Designing an antibody Fv against L-rhamnose 1-epimerase

This largely helical site on L-rhamnose 1-epimerase sets aromatic and aliphatic side chains beside acidic and basic ones. A binder must cover the nonpolar surface while compensating any charged group that it cuts off from water.

Target sequence: MQRIAQVARLLPELREQYLALHSEVWPGVESTLRAAHIRNYSIFLHGDMLFAYYEYHGQDFAADLDTIKDDPETQRWWTFTDPCQVPWPDSATGSRWADLPEIWHLGDDPSPTAEES

Starting Fv: VH: EVQLVQSGAEVKKPGESLKISCKGSGYISGKTIIGWVRQMPGKGLEWMGDILITFNLPTYSEKFKVQVTISADKSISTAYLQWSSLKASDTAMYYCARETEDQAGEPAFLLDYWGQGTLVTVSS VL: DIVMTQTPLSLSVTPGQPASISCRSSQSLENSKGNSLPHWYLQKPGQSPQLLIYKDSNRFSGVPDRFSGSGSGTDFTLKISRVEAEDVGVYYCSQLKRPPLTFGQGTKVEIK

In silico complex, binder last:
Amino acid sequence: MQRIAQVARLLPELREQYLALHSEVWPGVESTLRAAHIRNYSIFLHGDMLFAYYEYHGQDFAADLDTIKDDPETQRWWTFTDPCQVPWPDSATGSRWADLPEIWHLGDDPSPTAEES
Amino acid sequence: EVQLVQSGAEVKKPGESLKISCKGSGYISGKTIIGWVRQMPGKGLEWMGDILITFNLPTYSEKFKVQVTISADKSISTAYLQWSSLKASDTAMYYCARETEDQAGEPAFLLDYWGQGTLVTVSS
Amino acid sequence: DIVMTQTPLSLSVTPGQPASISCRSSQSLENSKGNSLPHWYLQKPGQSPQLLIYKDSNRFSGVPDRFSGSGSGTDFTLKISRVEAEDVGVYYCSQLKRPPLTFGQGTKVEIK
């Protein structure tokens, strides 16, 4: 399982449209993400800043990402969401989303027997 | 049933502005996408762009991005295609069409209902 | 953009004879779901386009069974087993795999 965190920035004049789109994400977009073994996908907002978090539970992340990119409904969804965002200013990828390195992680609760140790 | 009714034919001169409409009725929802397709005289179909009606959120083909404005008025279920300054090369038939919605694993860009078309003639 | 190339651009057919229209994409239209396969539209003279075949091989409601689609990868074919007078018009393939939506140039089918 891999944890992915990303940051993006909204255009202020399109903030409300972005929020409205995410009040009812298209079913084909959601099913494509689930089929690609993505779980616990959240997008958080502070000001004009977006913070995304999700977990990948598959075996081949690059291949599963390609299946998402090959989905026409997801591609169509991005044609509406991408214009609401700006590229992250110094992203080497030129994408709207910049990857964030994980600097700390608290794991699941230890088993009862591990706590006795 | 879904129906798309477009505004009537237009005869214009170069440099004039124009706004044509596509009014939908029937099963129009917040997810409804209305696309615009150009057909120049004797030529094929060209997708120009489309719009998510409820959010007034257009997308554009790069070819048409600076040439036209696509907009919507959700209160009357109407999409618009607009030129600020027409050229003779804008002479064409313009169709609106509905893109299929509510797809889980099905095609999302299937144009299943088409308007009757609006003929725009731009001449000196 | 994914370019869709149709051949032939014009087809003159004796009534009752078969017709075949080819559509080639600049990129594969396959994916694991089969939801990126191309569609076919017919524009009869003086009419708006109408959906004919979706996802390569599925006939839209009301389409006669003399129309069939097949293909894979980058090569797709629309066949009319016996052309009738009402089949005249311009046939377009289109792709949905990647925006923007693109059409082939069209194939005009007419009766000899």

All structures and effects on binding here are a model's predictions, presumably reasonable but not measured. Numbering is sequential along each chain. Binder residues are marked VH or VL, and unmarked residues belong to the target.

Trial 1 makes VL S36N in CDR-L1, a predicted loss. The serine rests against Pro72, and the variant cannot be placed confidently on the target, so the cause is unclear. Serine stays.

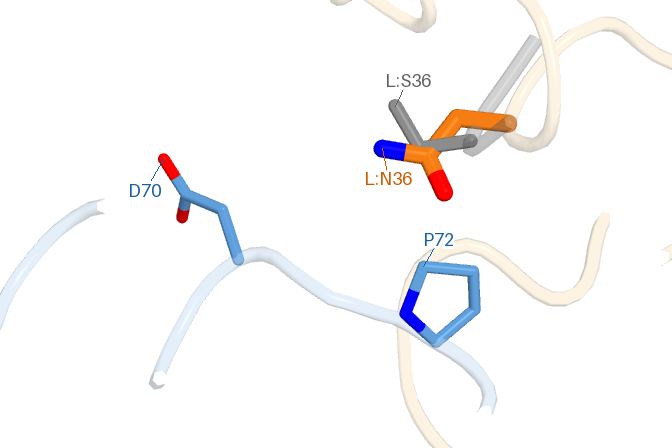
VL S36N is shown near Asp70 and Pro72, with the old side chain gray, the new one orange and target residues blue. Each close-up shows one of several predicted models, with close polar atoms joined by dashes; the discussion ignores those that don't recur across predictions.

Trial 2 combines VH Q103Y in CDR-H3 with VL R98H in CDR-L3 and is expected to hurt. VH Gln103 has no stable contact, whereas VL Arg98 forms a salt bridge with Asp70 and lies against Gln75. Losing that charge may matter, but no reliable complex emerges. Both substitutions are dropped.

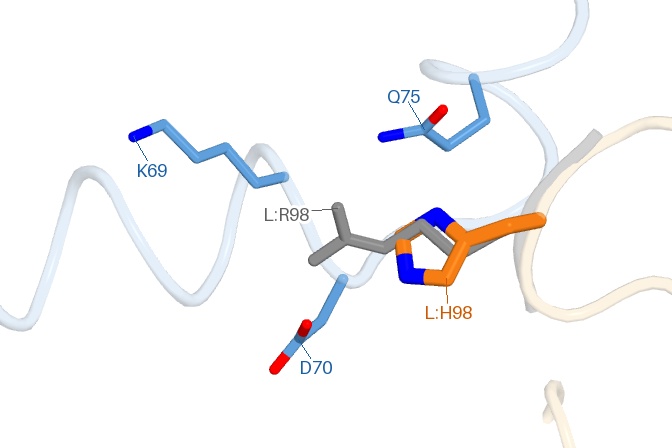
VL R98H with target Lys69, Asp70 and Gln75.

In trial 3, VL N31Y in CDR-L1 gives a predicted gain and is kept. The asparagine's hydrogen bond to the Asp70 backbone gives way to tyrosine packing against Pro72. Aromatic faces suit proline rings, which may explain the gain, although contacts elsewhere also shift.

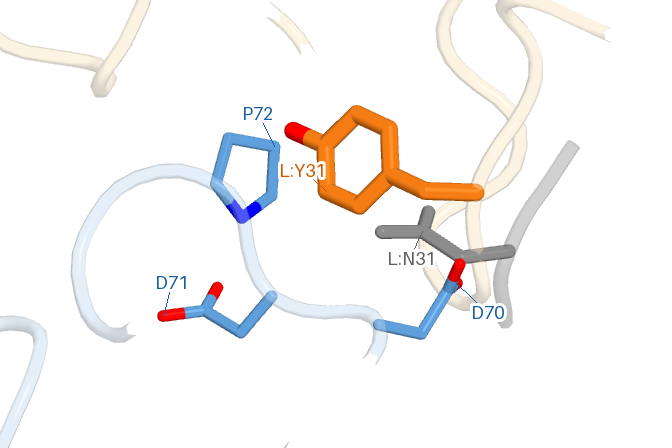
VL N31Y with target Asp70, Asp71 and Pro72.

Trial 4 tests VH I33Q in CDR-H1, which is expected to hurt greatly. Isoleucine lies against Phe80, while the glutamine variant has no dependable placement. A polar amide probably suits this aromatic surface poorly, and isoleucine remains.

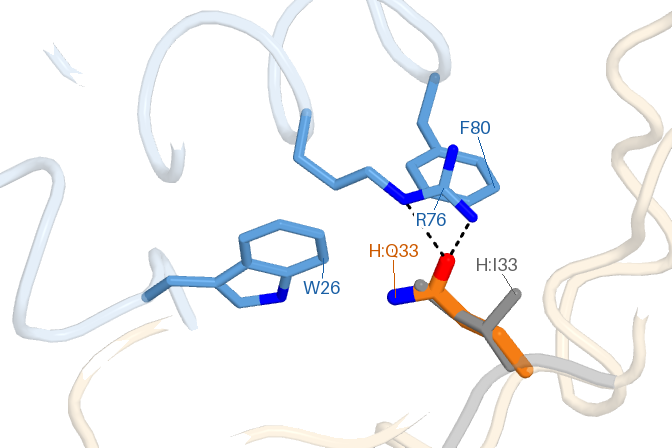
VH I33Q with target Trp26, Arg76 and Phe80.

Trial 5 pairs VH G30T in CDR-H1 with VL L96T in CDR-L3, for a predicted gain. VH Thr30 hydrogen-bonds to the loop residue Glu24, which glycine only grazes. VL Thr96 gives up leucine's packing against Arg76 and just brushes Pro72. The new hydrogen bond may contribute, but neither substitution is tested alone. Both enter the best design so far.

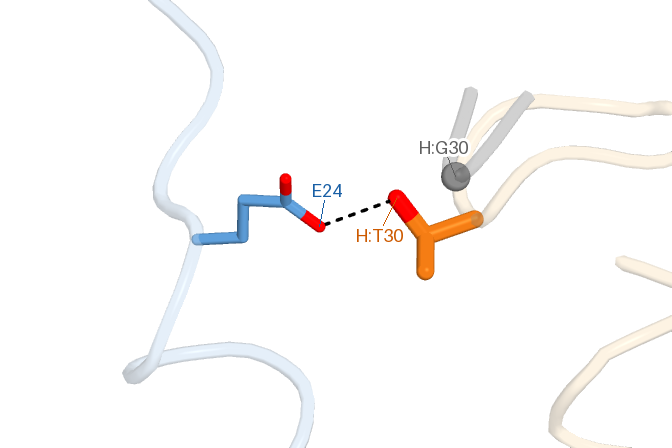
VH G30T with target Glu24.

VL Y31R and VL R98Q, together in trial 6, are expected to hurt. VL Arg31 still lies against Pro72, but VL Gln98 loses the salt bridge to Asp70 and only skims Gln75. The missing ring, the missing ion pair or both could be responsible. Neither substitution is kept.

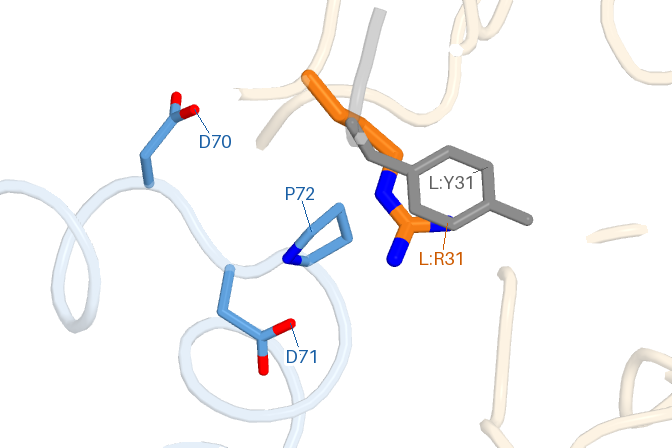
VL Y31R with target Asp70, Asp71 and Pro72.

Trial 7, VH L57M in CDR-H2, brings a predicted loss. Both side chains meet Gln17 and Leu21, but methionine touches Phe80 in place of Cys84. That exchange does not clearly explain the result, though a more flexible chain may cost more to immobilize. Leucine stays.

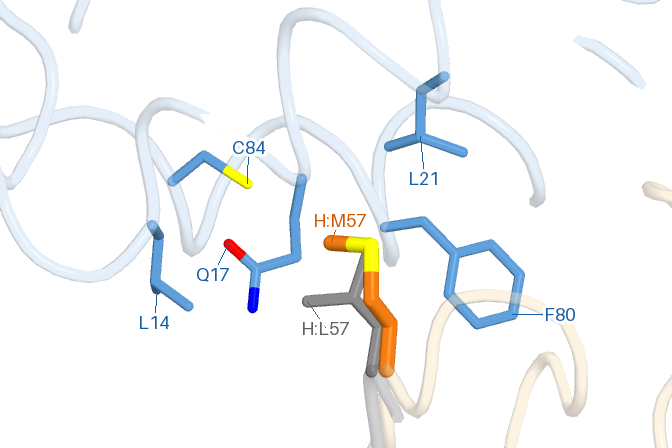
VH L57M with target Leu14, Gln17, Leu21, Phe80 and Cys84.

In trial 8, VH F109K in CDR-H3 produces a large predicted loss and is discarded. Phenylalanine fits against Trp26, Glu73 and Arg76, whereas the lysine variant's binding geometry is uncertain. Lysine presumably sacrifices broad packing while bringing a positive charge near Arg76.

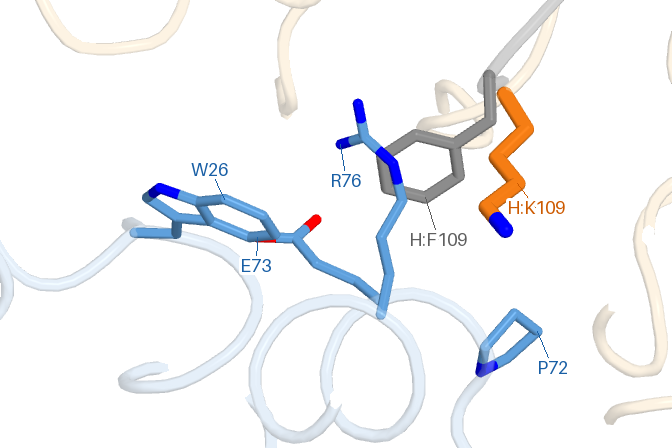
VH F109K with target Trp26, Pro72, Glu73 and Arg76.

Trial 9 makes VH E99G, also in CDR-H3, and is expected to hurt. Glutamate forms a salt bridge with Arg76, while glycine makes no lasting contact. The lost pairing is the likely cause, perhaps with added loop flexibility. Glutamate is retained.

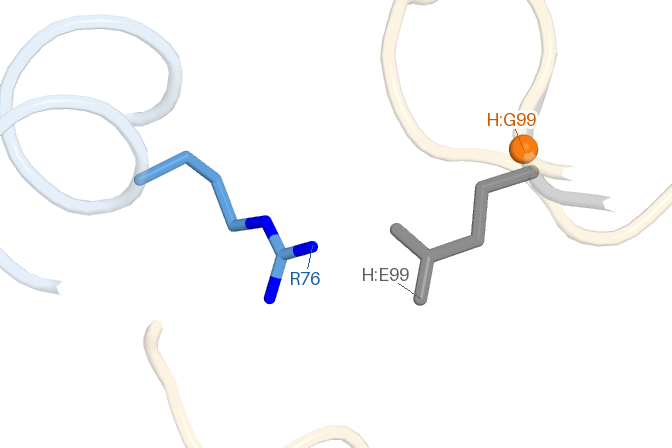
VH E99G with target Arg76.

Trial 10 repeats VH I33Q on the best design so far, again with a large predicted loss. This time glutamine is modelled touching Phe80, as isoleucine does, and also hydrogen-bonding to Arg76. The contacts alone do not explain the loss, but one hydrogen bond may not repay the cost of stripping water from an amide. Isoleucine stays.

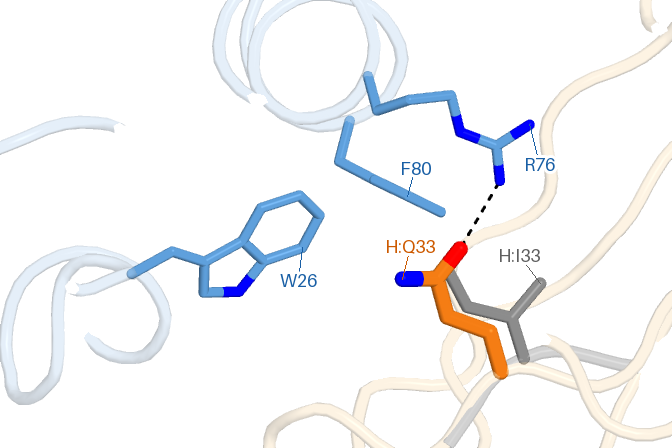
VH I33Q with target Trp26, Arg76 and Phe80.

Trial 11 joins VH L52S in CDR-H2 to VH F109I, a pair expected to hurt badly. The leucine covers Phe80, and the phenylalanine meets Trp26, Glu73 and Arg76. The variant yields no trustworthy complex. Both substitutions shrink the nonpolar surface, a plausible cause that cannot be apportioned between them, and both are dropped.

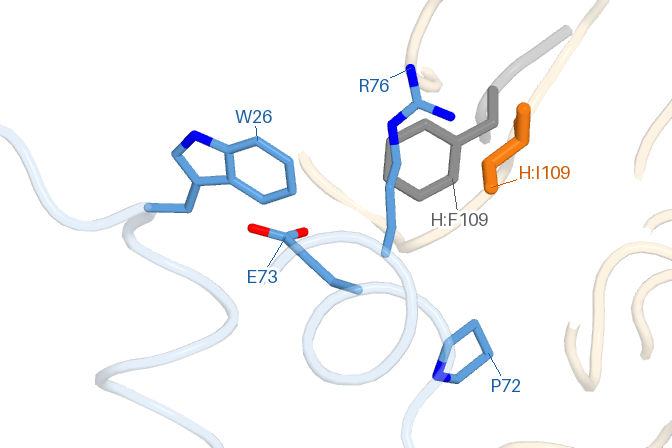
VH F109I with target Trp26, Pro72, Glu73 and Arg76.

In trial 12, VH P107R and VH A108Y in CDR-H3 are expected to help. Where proline touches Pro72, VH Arg107 lies along Trp26 and Glu73 and makes a backbone hydrogen bond to Glu73. Its long, cationic side chain plausibly suits these aromatic and acidic neighbors. VH position 108 has no steady contact before or after, but tyrosine could influence loop shape. The pair shares the credit and is carried forward.

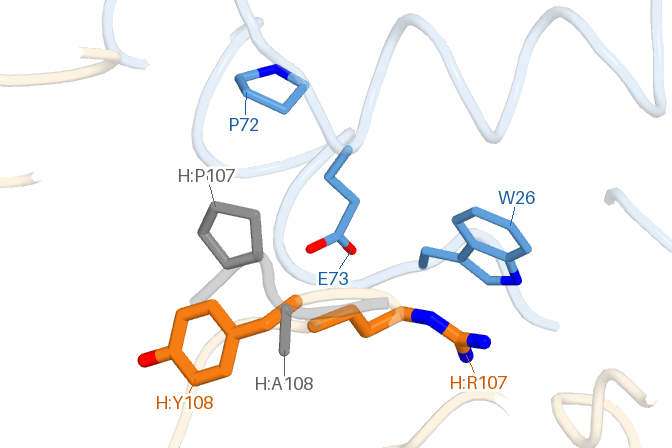
VH P107R and VH A108Y with target Trp26, Pro72 and Glu73.

Trial 13 introduces VL Y31K, a predicted loss. Tyrosine's packing against Pro72 disappears, and lysine scarcely reaches Asp70. Elsewhere, VH Leu57 loses touch with Cys84. A ring seems more useful here than a positive charge, despite the nearby acid, and tyrosine remains.

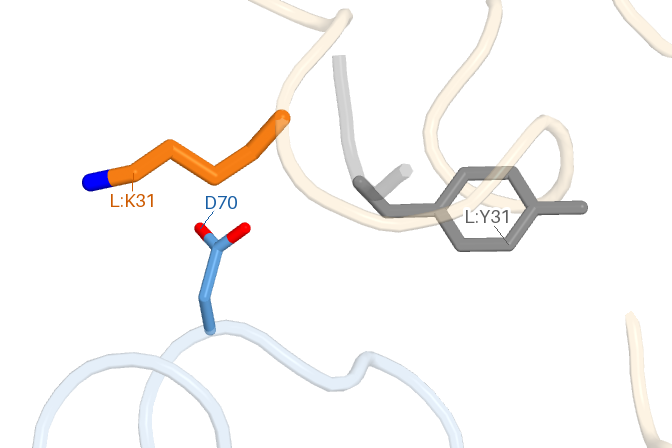
VL Y31K with target Asp70, the old binder superimposed on the new pose.

Trial 14, VH F55V in CDR-H2, leaves predicted binding about the same. Phenylalanine covers Ala20 and Leu21, while valine covers Gln17 and Ala20, and VH Leu57 picks up Phe80. The rearranged packing may offset the missing ring. The substitution is not adopted.

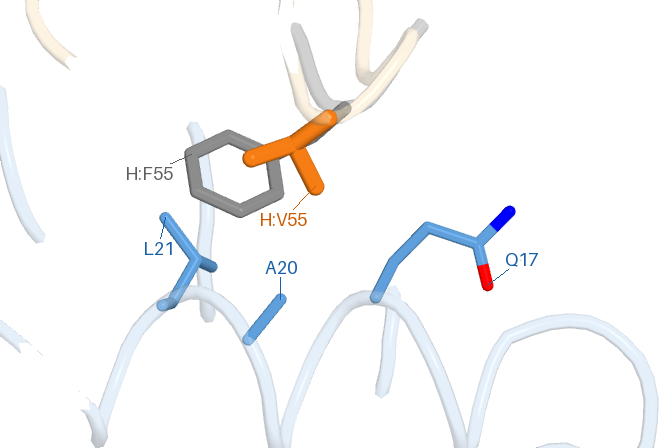
VH F55V with target Gln17, Ala20 and Leu21.

With VL K97R in CDR-L3, trial 15 yields a predicted gain. In the best design so far, lysine only brushes Asp70, Pro72 and Gln75. Arginine forms a salt bridge with Asp70, hydrogen-bonds to its backbone and rests against Pro72. Because the charge is unchanged, the benefit probably comes from the reach and multiple donors of the guanidinium group. Arginine is kept.

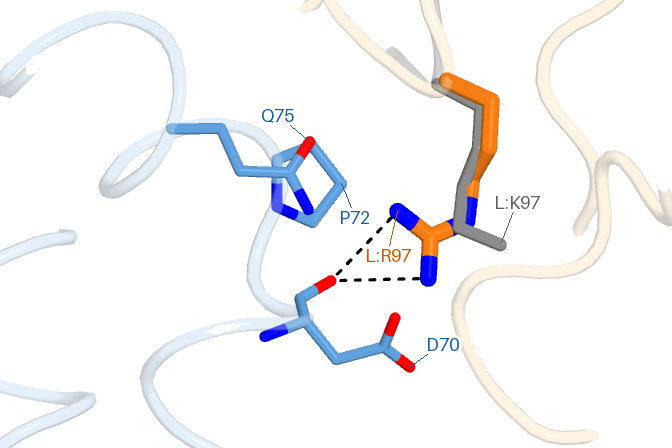
VL K97R with target Asp70, Pro72 and Gln75.

Trial 16 combines VH F55V with VH G105T in CDR-H3 and is expected to make little difference. Valine again trades Leu21 for Gln17, while threonine, like glycine, only grazes Gly28 and Glu73. Neither substitution is carried forward.

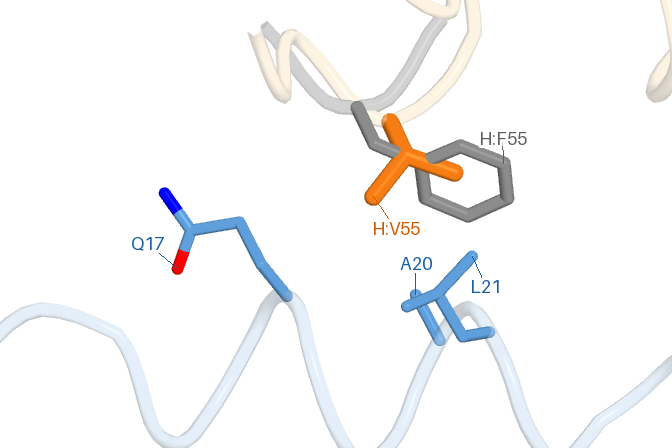
VH F55V with target Gln17, Ala20 and Leu21.

The best design overall comes from trial 15 and carries VH G30T, P107R and A108Y with VL N31Y, L96T and K97R. It shows a large predicted gain over the start, with a confidently modelled interface.

Final Fv: VH: EVQLVQSGAEVKKPGESLKISCKGSGYISTKTIIGWVRQMPGKGLEWMGDILITFNLPTYSEKFKVQVTISADKSISTAYLQWSSLKASDTAMYYCARETEDQAGERYFLLDYWGQGTLVTVSS VL: DIVMTQTPLSLSVTPGQPASISCRSSQSLEYSKGNSLPHWYLQKPGQSPQLLIYKDSNRFSGVPDRFSGSGSGTDFTLKISRVEAEDVGVYYCSQTRRPPLTFGQGTKVEIK

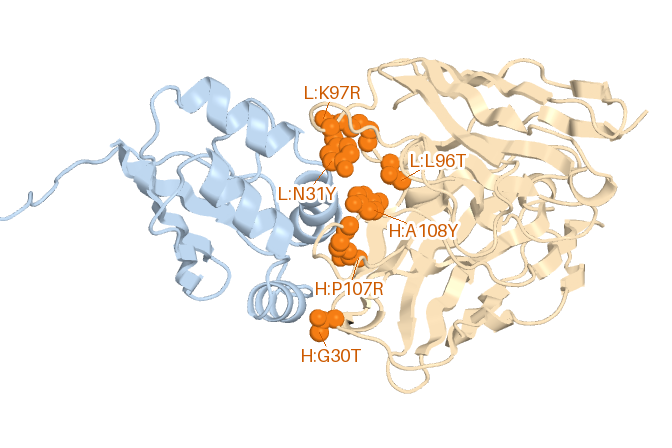
The final complex shows the target in pale blue and the binder in pale orange, with side chains that differ from the start as orange spheres.

For this target, the predictions favor nonpolar cover for Trp26 and Phe80, supplied by VH Ile33, VH Leu52 and the ring of VH Phe109. Leucine is preferred to methionine at VH 57, beside Gln17 and Leu21, while VH 55 accepts phenylalanine or valine. Pro72 is best served by an aromatic ring at VL 31.

Around this packing, they favor matched polar partners: acidic VH Asp50 and VH Glu99 for Arg76, and arginines at VL 97 and 98 for Asp70. VH Thr30 at Glu24 and VH Arg107 at Trp26 and Glu73 also appear useful, although each is tested only in a pair. The predictions argue against placing polar side chains at the hydrophobic positions, removing salt bridges, or trading a well-packed ring for a charge merely because an opposite charge lies nearby.